Mutations in a nanobody directed at a cupin domain-containing protein

The site on this target, a cupin domain-containing protein from the TACK group, mixes exposed backbone and polar side chains on its strands with aliphatic, acidic and basic residues nearby. A binder has to cover the nonpolar patches while giving partners to the polar groups that it removes from water. All structures are computed, and each statement about binding is a prediction from a modelled interface, not a measurement.

Target: MWKIIRSRESNFESYGKGVAEIKRLMRQSSSEGRFEGLGLLKVPSNGIFPKHIHPEREEIYYVLSGSGILMIEDSEVNVSEGDAVYISGNVQHGLKNPSIKDLLVLYATAFK

Starting nanobody: QVQLVESGGGLVQAGGSLRLSCVVSGSSSRILSMGWYRQAPGKQRELVAAITDAGETKYVDSVKGRFTISKDNAKKTVYLQMNSLKPEDTADYFCNLLIVSPDDGRVWGQGTQVTVSS

Predicted complex (target, then binder):
């Protein structure tokens, strides 16, 4: 089985009363495979994607455009275009964008 | 604990001007960026203007050329100069900060009402 998902045929949707936007490209249950989801996360200038945890899941971020701050556990780490981030299921994480340019991130999640 | 107090709202006729102020007090946490948001009744809160630590600015299209965000680091104050006001600018206006914090680091004020009469 294979499929192509055309990002241009999907739309960004508001998250958290307009503080971020998500474009979900793929989502499936643990009975369908190990990959849970793939999508785009957009954090606008002065925006925040709040800290959260995904128990029993791994996550990768890849910064497609812009820059920002990864909140990871009790730390803040700068991230910029081209950076990749691995996050295990018990690691609290979020993003904030103190810059002017939108922070655009590809995210992928997998069942452990 | 960081606190924000907005002031300068009120009733103004269309075409008029207001200057909003937001005074930052409390913690010495480093400020990463500041913004003004607004929320009209029944609508979602939207970004109006943002200013970075370095002084770069961004505006929503509907206010470009009419509103100016600025800051005074010595007074720990952020301003929104609103000129050529329109009835559609009527909303609660909220000051917002992003600060250095291992938690979310987002701080909101309680808001100030701006009403623009036709």
């Amino acid at each position: 089985m294979w499929k192509i998902i055309r990002s241009r045929e999907s739309n960004f949707e508001s998250y958290g009363k307009g503080v971020a936007e998500i474009k979900r490209l793929m989502r499936q249950s643990s009975s369908e495979g190990r990959f849970e989801g793939l999508g785009l996360l957009k954090v606008p200038s002065n925006g925040i994607f709040p800290k959260h945890i995904h128990p029993e899941r791994e996550e990768i971020y890849y910064v497609l455009s812009g820059s920002g701050i990864l909140m990871i556990e009790d730390s803040e780490v700068n991230v910029s275009e081209g950076d990749a981030v691995y996050i295990s299921g018990n690691v609290q994480h979020g993003l904030k964008n103190p810059s002017i340019k939108d922070l655009l991130v590809l995210y992928a999640t997998a069942f452990k | 604990q960081v606190q924000l107090v907005e002031s300068g709202g009120g009733l103004v006729q269309a075409g008029g001007s207001l200057r909003l102020s937001c005074v930052v007090s409390g913690s010495s946490s480093r400020i990463l960026s500041m913004g003004w948001y607004r929320q009209a009744p029944g609508k979602q809160r939207e970004l109006v203007a943002a200013i970075t630590d370095a002084g770069e600015t961004k505006y929503v299209d509907s206010v470009k050329g009419r509103f100016t965000i600025s800051k005074d680091n010595a007074k720990k104050t952020v301003y929104l100069q609103m000129n050529s006001l329109k009835p559609e600018d009527t909303a609660d206006y909220f000051c917002n900060l992003l600060i250095v914090s291992p938690d979310d680091g987002r701080v909101w004020g309680q808001g100030t009402q701006v009403t623009v009469s036709s």

Numbering is sequential along each chain and follows no antibody scheme. Every mutation is in the binder and is compared with the parent, the best design at that point.

Trial 1. Ser33Asp alters a CDR1 serine that hydrogen-bonds to target Asn46 and lies against target Pro98. In this variant, the bond with the target is predicted to be much weaker than in the parent. No reliable binding arrangement emerges. A carboxylate is larger than a hydroxyl and costlier to bury, and either property may be responsible.

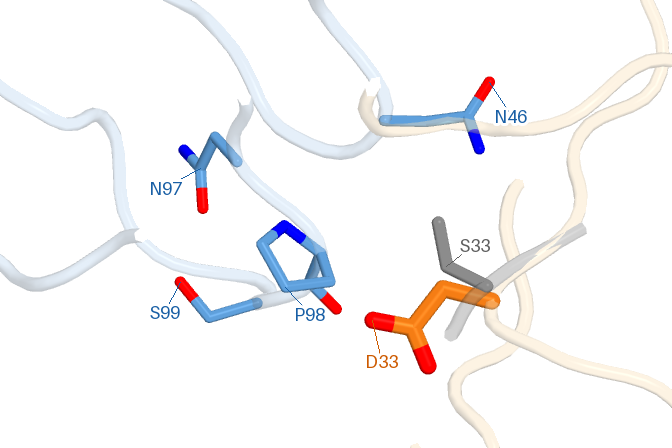
Ser33Asp overlaid on the parent's pose, with the old side chain in gray, the new one in orange, and target Asn46, Asn97, Pro98 and Ser99 in blue. Only one of the repeated predictions is pictured each time, with dashes for its possible hydrogen bonds; the text follows the consensus of the predictions, so the two can differ.

Trial 2. Asp104Trp replaces a CDR3 residue that rests on target Ile48 and Pro50, hydrogen-bonds to the backbone of target Lys51, and bonds through its own backbone to target Lys96. As a result of the mutation, much of the predicted affinity is lost. The variant has no dependable placement. Tryptophan probably crowds the site, and it cannot accept hydrogen bonds as a carboxylate does.

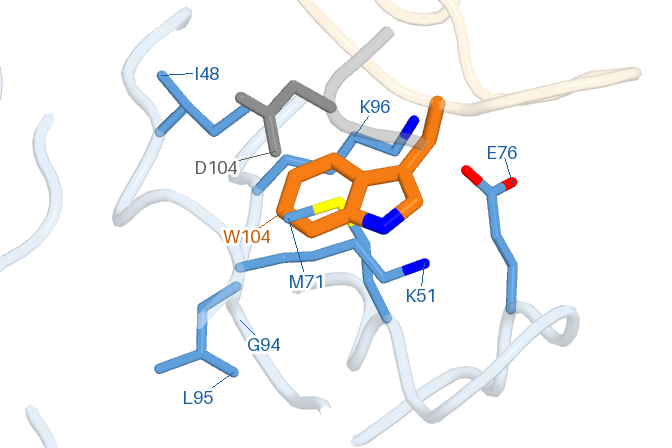
Asp104Trp overlaid on the parent's pose, near target Ile48, Lys51, Met71 and Lys96.

Trial 3. Leu32Phe changes a CDR1 side chain in nonpolar contact with target Ile69 and Pro98. The modelled interaction is greatly weakened, and the position of the binder becomes uncertain. Since phenylalanine is also hydrophobic, the size or flat shape of its ring is the likelier difficulty.

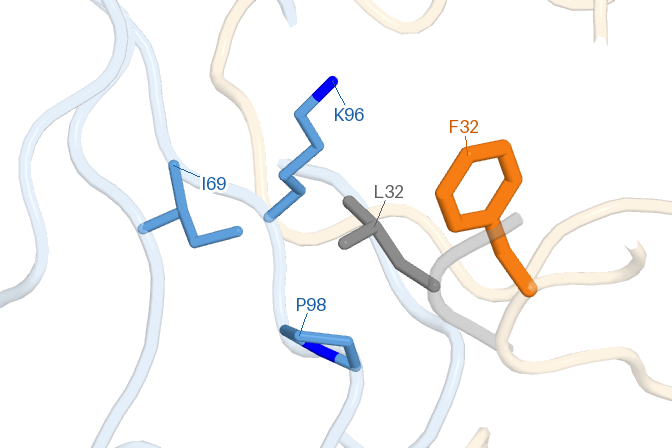
Leu32Phe overlaid on the parent's pose, near target Ile69, Lys96 and Pro98.

Trial 4. Ser33Lys puts a long, positive side chain in place of the serine that meets target Asn46 and Pro98. The computed bond with the target is far weaker than the parent's, and no convincing complex forms. With both charges disfavored, the position appears either short of room or intolerant of charge in general.

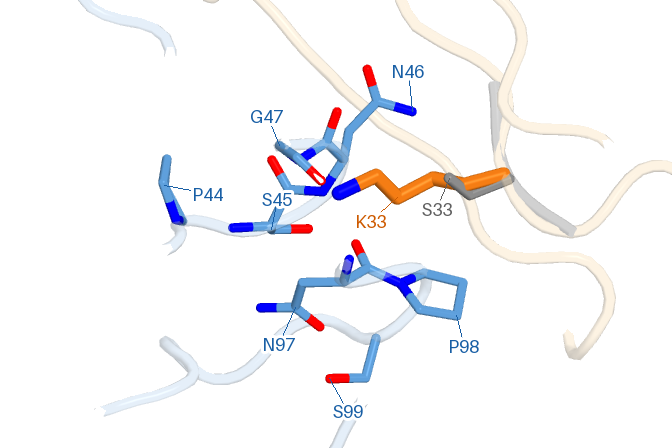
Ser33Lys overlaid on the parent's pose, near target Ser45, Asn46, Asn97 and Pro98.

Trial 5. Ala54Gly removes a methyl group from a CDR2 residue that has no persistent contact with the target. Predicted affinity is neither gained nor lost to any clear degree. Glycine also stays clear of the target, so the methyl seems to matter little. The parent keeps its alanine.

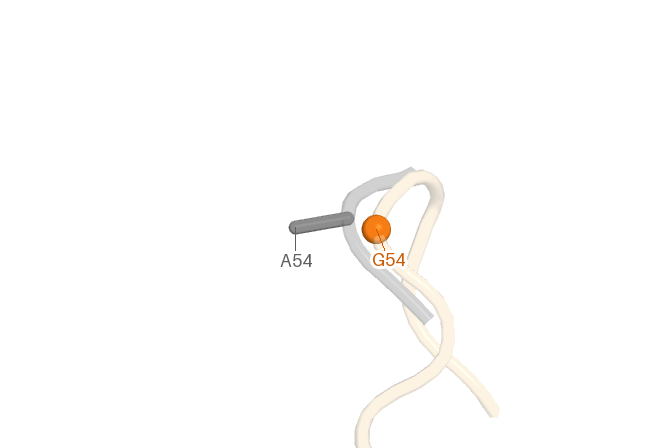
Ala54Gly, with no target residue close enough to be drawn.

Trial 6. Gly35Ser adds a side chain at a CDR1 position that only grazes target Asn46. In this variant, the modelled interaction is weakened. Ser35 does hydrogen-bond to Asn46, and binder Lys58 reaches target Ser45. However, binder Tyr37 loses its bond to the Asn46 backbone, binder Ser33 leaves target Pro98, and binder Thr52 leaves target Ile100. The added bulk seems to displace contacts worth more than the new hydrogen bond.

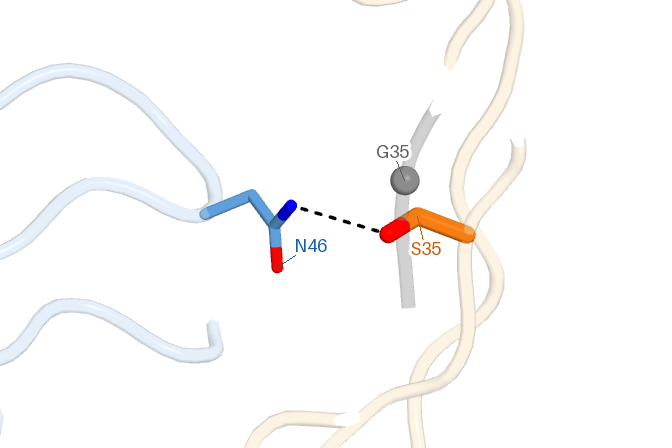
Gly35Ser beside target Asn46.

Trial 7. Ser33Tyr retains a hydroxyl at the position facing target Asn46 and Pro98, but mounts it on an aromatic ring. The bond with the target is expected to be much weaker than in the parent, and the predicted placement is unreliable. Aspartate, lysine and the neutral tyrosine are all larger than serine, which makes limited space the simplest shared explanation.

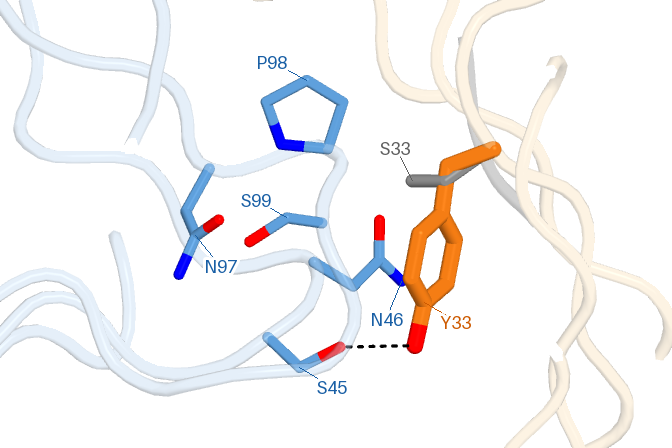
Ser33Tyr near target Ser45, Asn46, Asn97, Pro98 and Ser99.

Trial 8. Gly35Arg introduces a large cation where glycine lightly brushes target Asn46. As a result, predicted affinity falls sharply. No trustworthy binding geometry is found. Taken with the milder loss for serine, this suggests that the absence of a side chain lets the two surfaces approach closely.

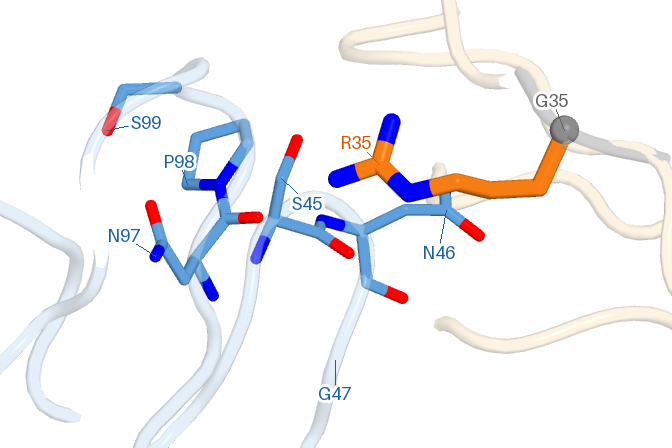
Gly35Arg overlaid on the parent's pose, near target Ser45, Asn46, Gly47 and Pro98.

Trial 9. Leu32Arg exchanges the leucine against target Ile69 and Pro98 for a longer, charged residue. The computed interaction is severely weakened, and the binder has no well-defined position. Both arginine and phenylalanine may be too large here, and arginine carries the further burden of a charge beside a nonpolar patch.

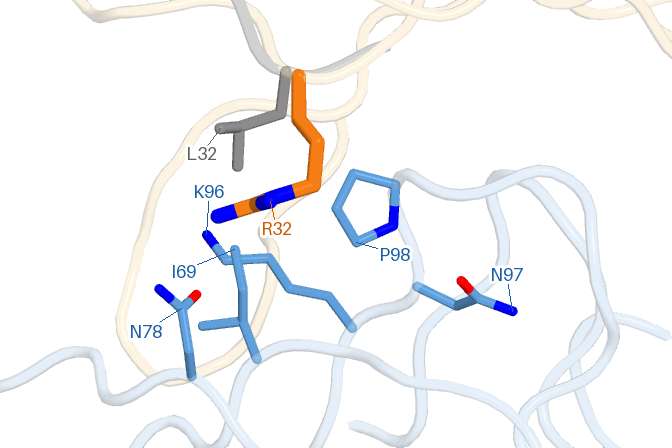
Leu32Arg overlaid on the parent's pose, near target Ile69, Lys96 and Pro98.

Trial 10. Ser101Arg lengthens a CDR3 residue that has only marginal contact with target Glu76 and Lys96. In this variant, the bond with the target is predicted to be stronger than in the parent. Arg101 lies along Glu76 and hydrogen-bonds to the backbone of target Asp74, so reach and a positive charge probably suit this acidic patch. Elsewhere, binder Leu98 gains contact with target Asn97, and binder Arg45 settles against target Lys17 despite their like charges. Binder Leu32 and Asp104 lose touch with target Ile69 and Ile48, respectively, and binder Pro102 loses a backbone bond to target Lys51. The variant becomes the parent.

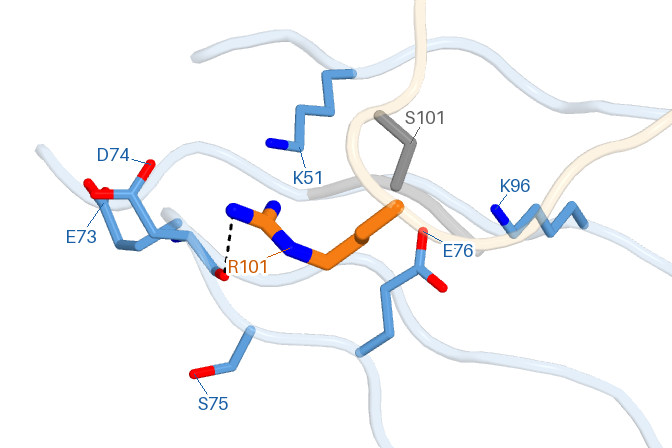
Ser101Arg near target Asp74, Ser75, Glu76 and Lys96.

Trial 11. Ile99Glu changes a CDR3 residue whose backbone hydrogen-bonds to target Lys96. The mutation brings a large loss of predicted affinity and leaves the complex poorly defined. Glutamate has the same backbone groups, so the cause is presumably indirect. A branched, nonpolar side chain may help to hold the loop in position.

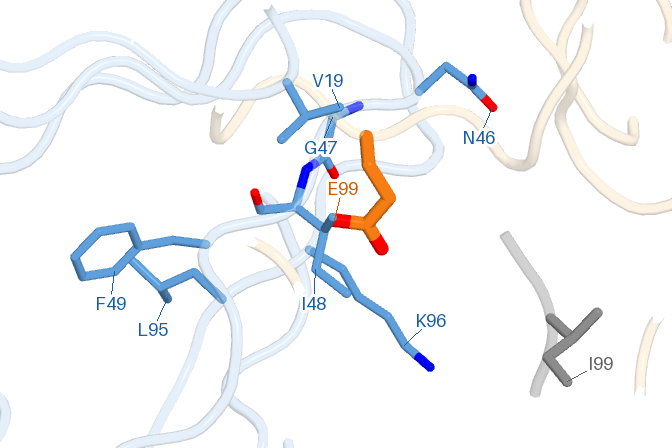
Ile99Glu overlaid on the parent's pose, near target Ile48, Phe49, Leu95 and Lys96.

Trial 12. Leu98Glu places a carboxylate where a CDR3 leucine nestles against target Asn46, Lys96, Asn97 and Pro98. The modelled interaction is greatly weakened, with no credible arrangement of the two proteins. Although these neighbors are mostly polar, the enclosed space between them probably favors a hydrocarbon over a charge that must shed water.

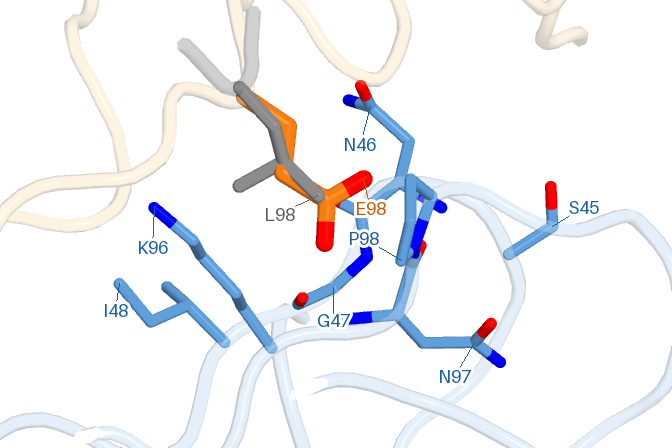
Leu98Glu overlaid on the parent's pose, near target Asn46, Lys96, Asn97 and Pro98.

Trial 13. Arg106Gln shortens and neutralizes a CDR3 residue that rests on target Val19 and Ile48 and hydrogen-bonds to the backbone of target Asn46. The computed bond with the target is weaker than the parent's. Glutamine keeps the hydrogen bond and the Ile48 contact but no longer reaches Val19, while binder Arg45 and Trp108 both part from target Lys17. Arginine's length may help to keep this edge of the interface closed.

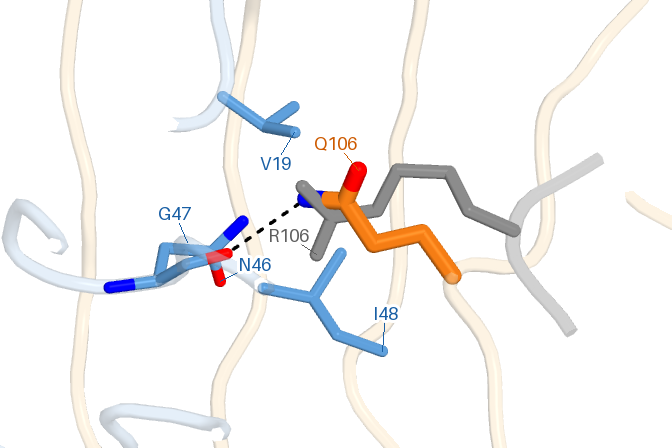
Arg106Gln near target Val19, Asn46, Gly47 and Ile48.

Trial 14. Asn96His modifies a residue at the base of CDR3 that just skims target Asn46. As a result of the mutation, predicted affinity is gained. His96 hydrogen-bonds to both the backbone and the side chain of Asn46, and binder Arg101 adds a backbone bond to target Glu76. Binder Leu32 and Leu98 lose contact with target Pro98, as does binder Arg106 with target Val19. The imidazole appears to span a gap that asparagine leaves open. His96 is carried forward with Arg101.

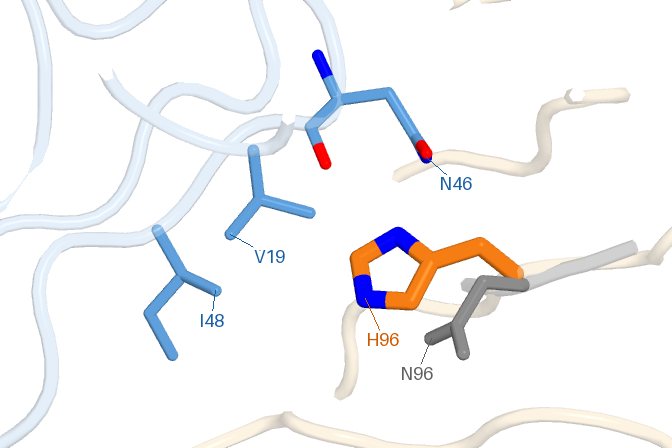
Asn96His near target Val19, Asn46 and Ile48.

Trial 15. Arg101Lys swaps cations at the position that lies along target Glu76, bonds to it through the binder's backbone, and hydrogen-bonds to the backbone of target Asp74. In this variant, the modelled interaction is essentially preserved. Lysine reproduces these contacts, suggesting that a long, positive side chain suffices without a guanidinium group. The parent retains arginine.

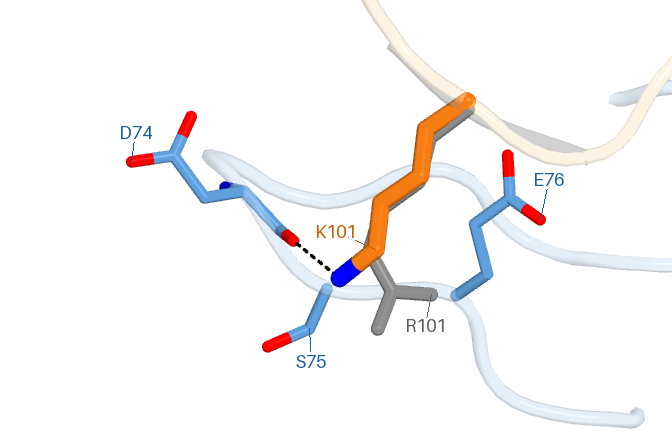
Arg101Lys near target Asp74, Ser75 and Glu76.

Trial 16. Asp53Ser removes a negative charge from a CDR2 position with no lasting target contact. The bond with the target is predicted to be stronger than in the parent. Serine forms no lasting contact either, so the contacts do not explain the gain, although an effect on loop shape or overall charge is possible. Ser53 joins His96 and Arg101 in the parent.

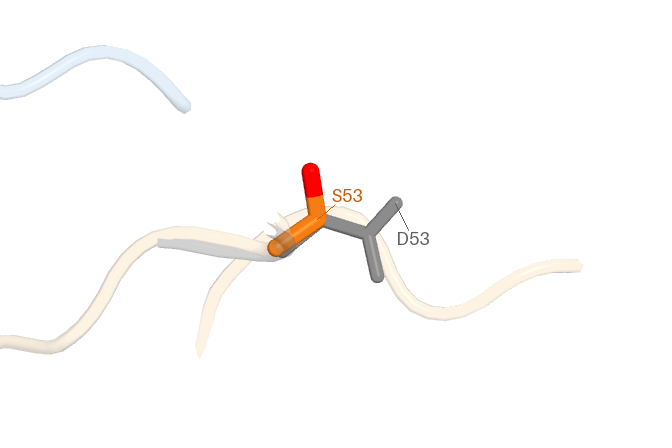
Asp53Ser, with no target residue close enough to be drawn.

Trial 17. Val100Ile adds a carbon to a CDR3 residue at the fringe of target Glu76 and Lys96. As a result, predicted affinity is reduced. Isoleucine touches these residues just as lightly. Binder Ser33 gains a backbone bond to target Asn46, but binder His96 loses the one made by its own backbone, and binder Trp108 leaves target Lys17. The extra bulk may nudge the loop without adding useful packing.

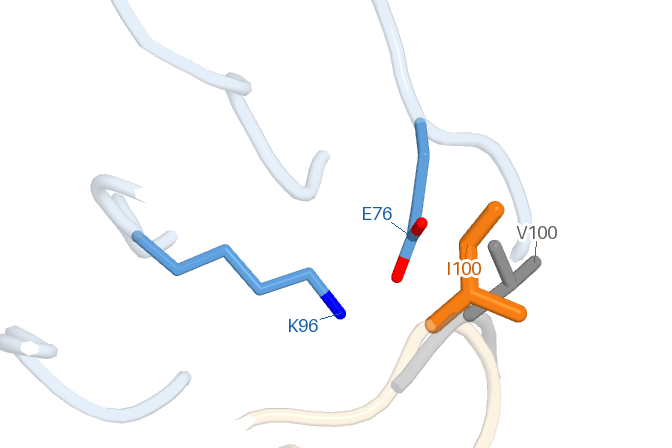
Val100Ile near target Glu76 and Lys96.

Trial 18. Arg101Glu reverses the charge of a residue that, in the current parent, rests on target Glu76 and bonds to it through the backbone. The computed interaction is greatly weakened. Glu101 abandons Glu76 and makes a backbone bond to target Lys96 instead. The backbone bond to target Asn46 passes from binder His96 to binder Ser33, which also leaves target Pro98. Repulsion from target Asp74 and Glu76 is the likely cause, consistent with the preference for arginine or lysine.

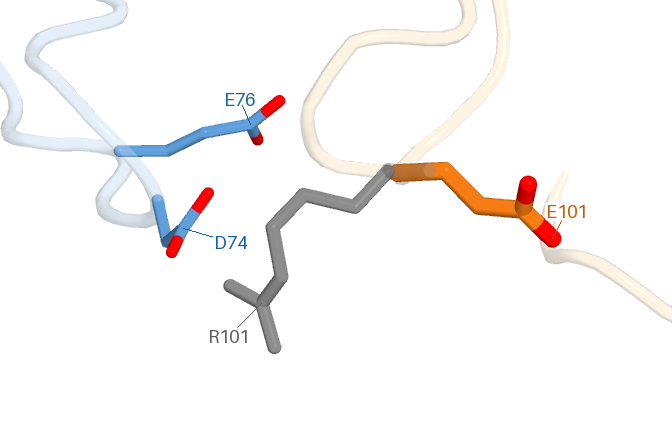
Arg101Glu near target Asp74 and Glu76.

Trial 19. Gly105Leu adds a branched side chain to a CDR3 glycine in slight contact with target Lys96. The predicted bond with the target is far weaker than the parent's. The binder shifts, and leucine finds no steady partner. Binder Tyr37 loses its hydrogen bonds to target Asn46, and binder Ser33 separates from target Pro98. Glycine may permit a backbone conformation that leucine cannot readily adopt.

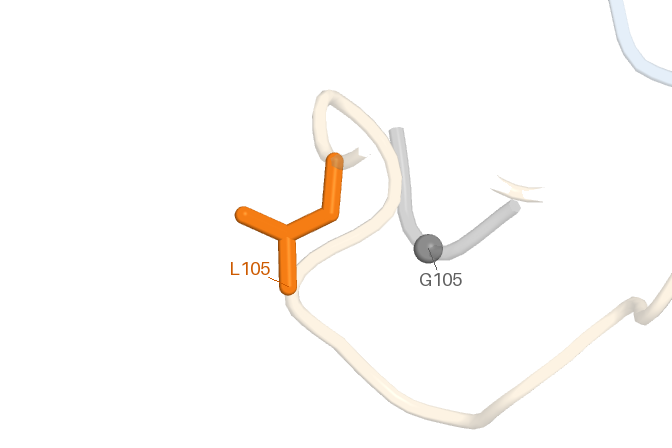
Gly105Leu with the parent overlaid on the variant's pose, and no target residue close enough to be drawn.

The best design overall combines Asp53Ser, Asn96His and Ser101Arg. It is predicted to bind far more strongly than the starting nanobody, and its modelled interface is well defined.

Final nanobody: QVQLVESGGGLVQAGGSLRLSCVVSGSSSRILSMGWYRQAPGKQRELVAAITSAGETKYVDSVKGRFTISKDNAKKTVYLQMNSLKPEDTADYFCHLLIVRPDDGRVWGQGTQVTVSS

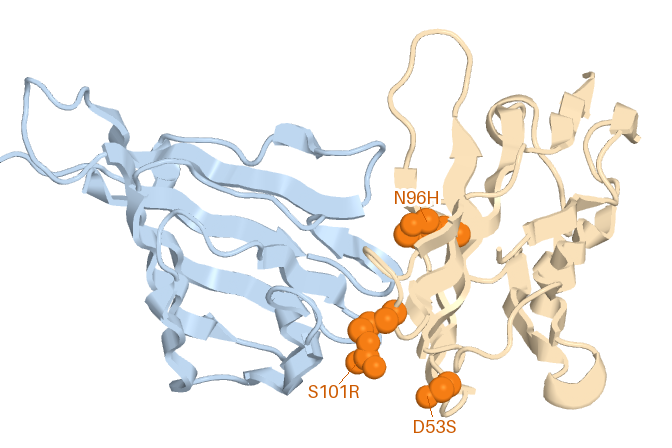
The whole final complex, with the target in pale blue, the binder in pale orange, and side chains that differ from the start as orange spheres.

The predictions favor a binder organized around target Asn46, with hydrogen bonds from binder Ser33, Tyr37 and His96 and nonpolar cover from binder Leu98. Position 33 is best kept small, and position 35 as glycine. Along CDR3, binder Ile99 and Asp104 make backbone bonds to target Lys96, while binder Asp103 and Asp104 engage target Lys51. Position 101 calls for a long cation near target Asp74 and Glu76, and position 106 favors arginine over glutamine against target Ile48.

Around this core, binder Thr52, Glu56 and Lys58 cover target Ile100, Lys58 forms a salt bridge with target Asp102, and binder Trp108 rests on target Lys17 and Val19, although none of these binder positions is varied here. Serine is preferred to aspartate at binder position 53 for reasons that remain unclear. The predictions argue against larger side chains at binder positions 32, 33, 35, 100, 104 and 105, against glutamate at 98, 99 and 101, and against adding a hydrogen bond at the expense of established contacts.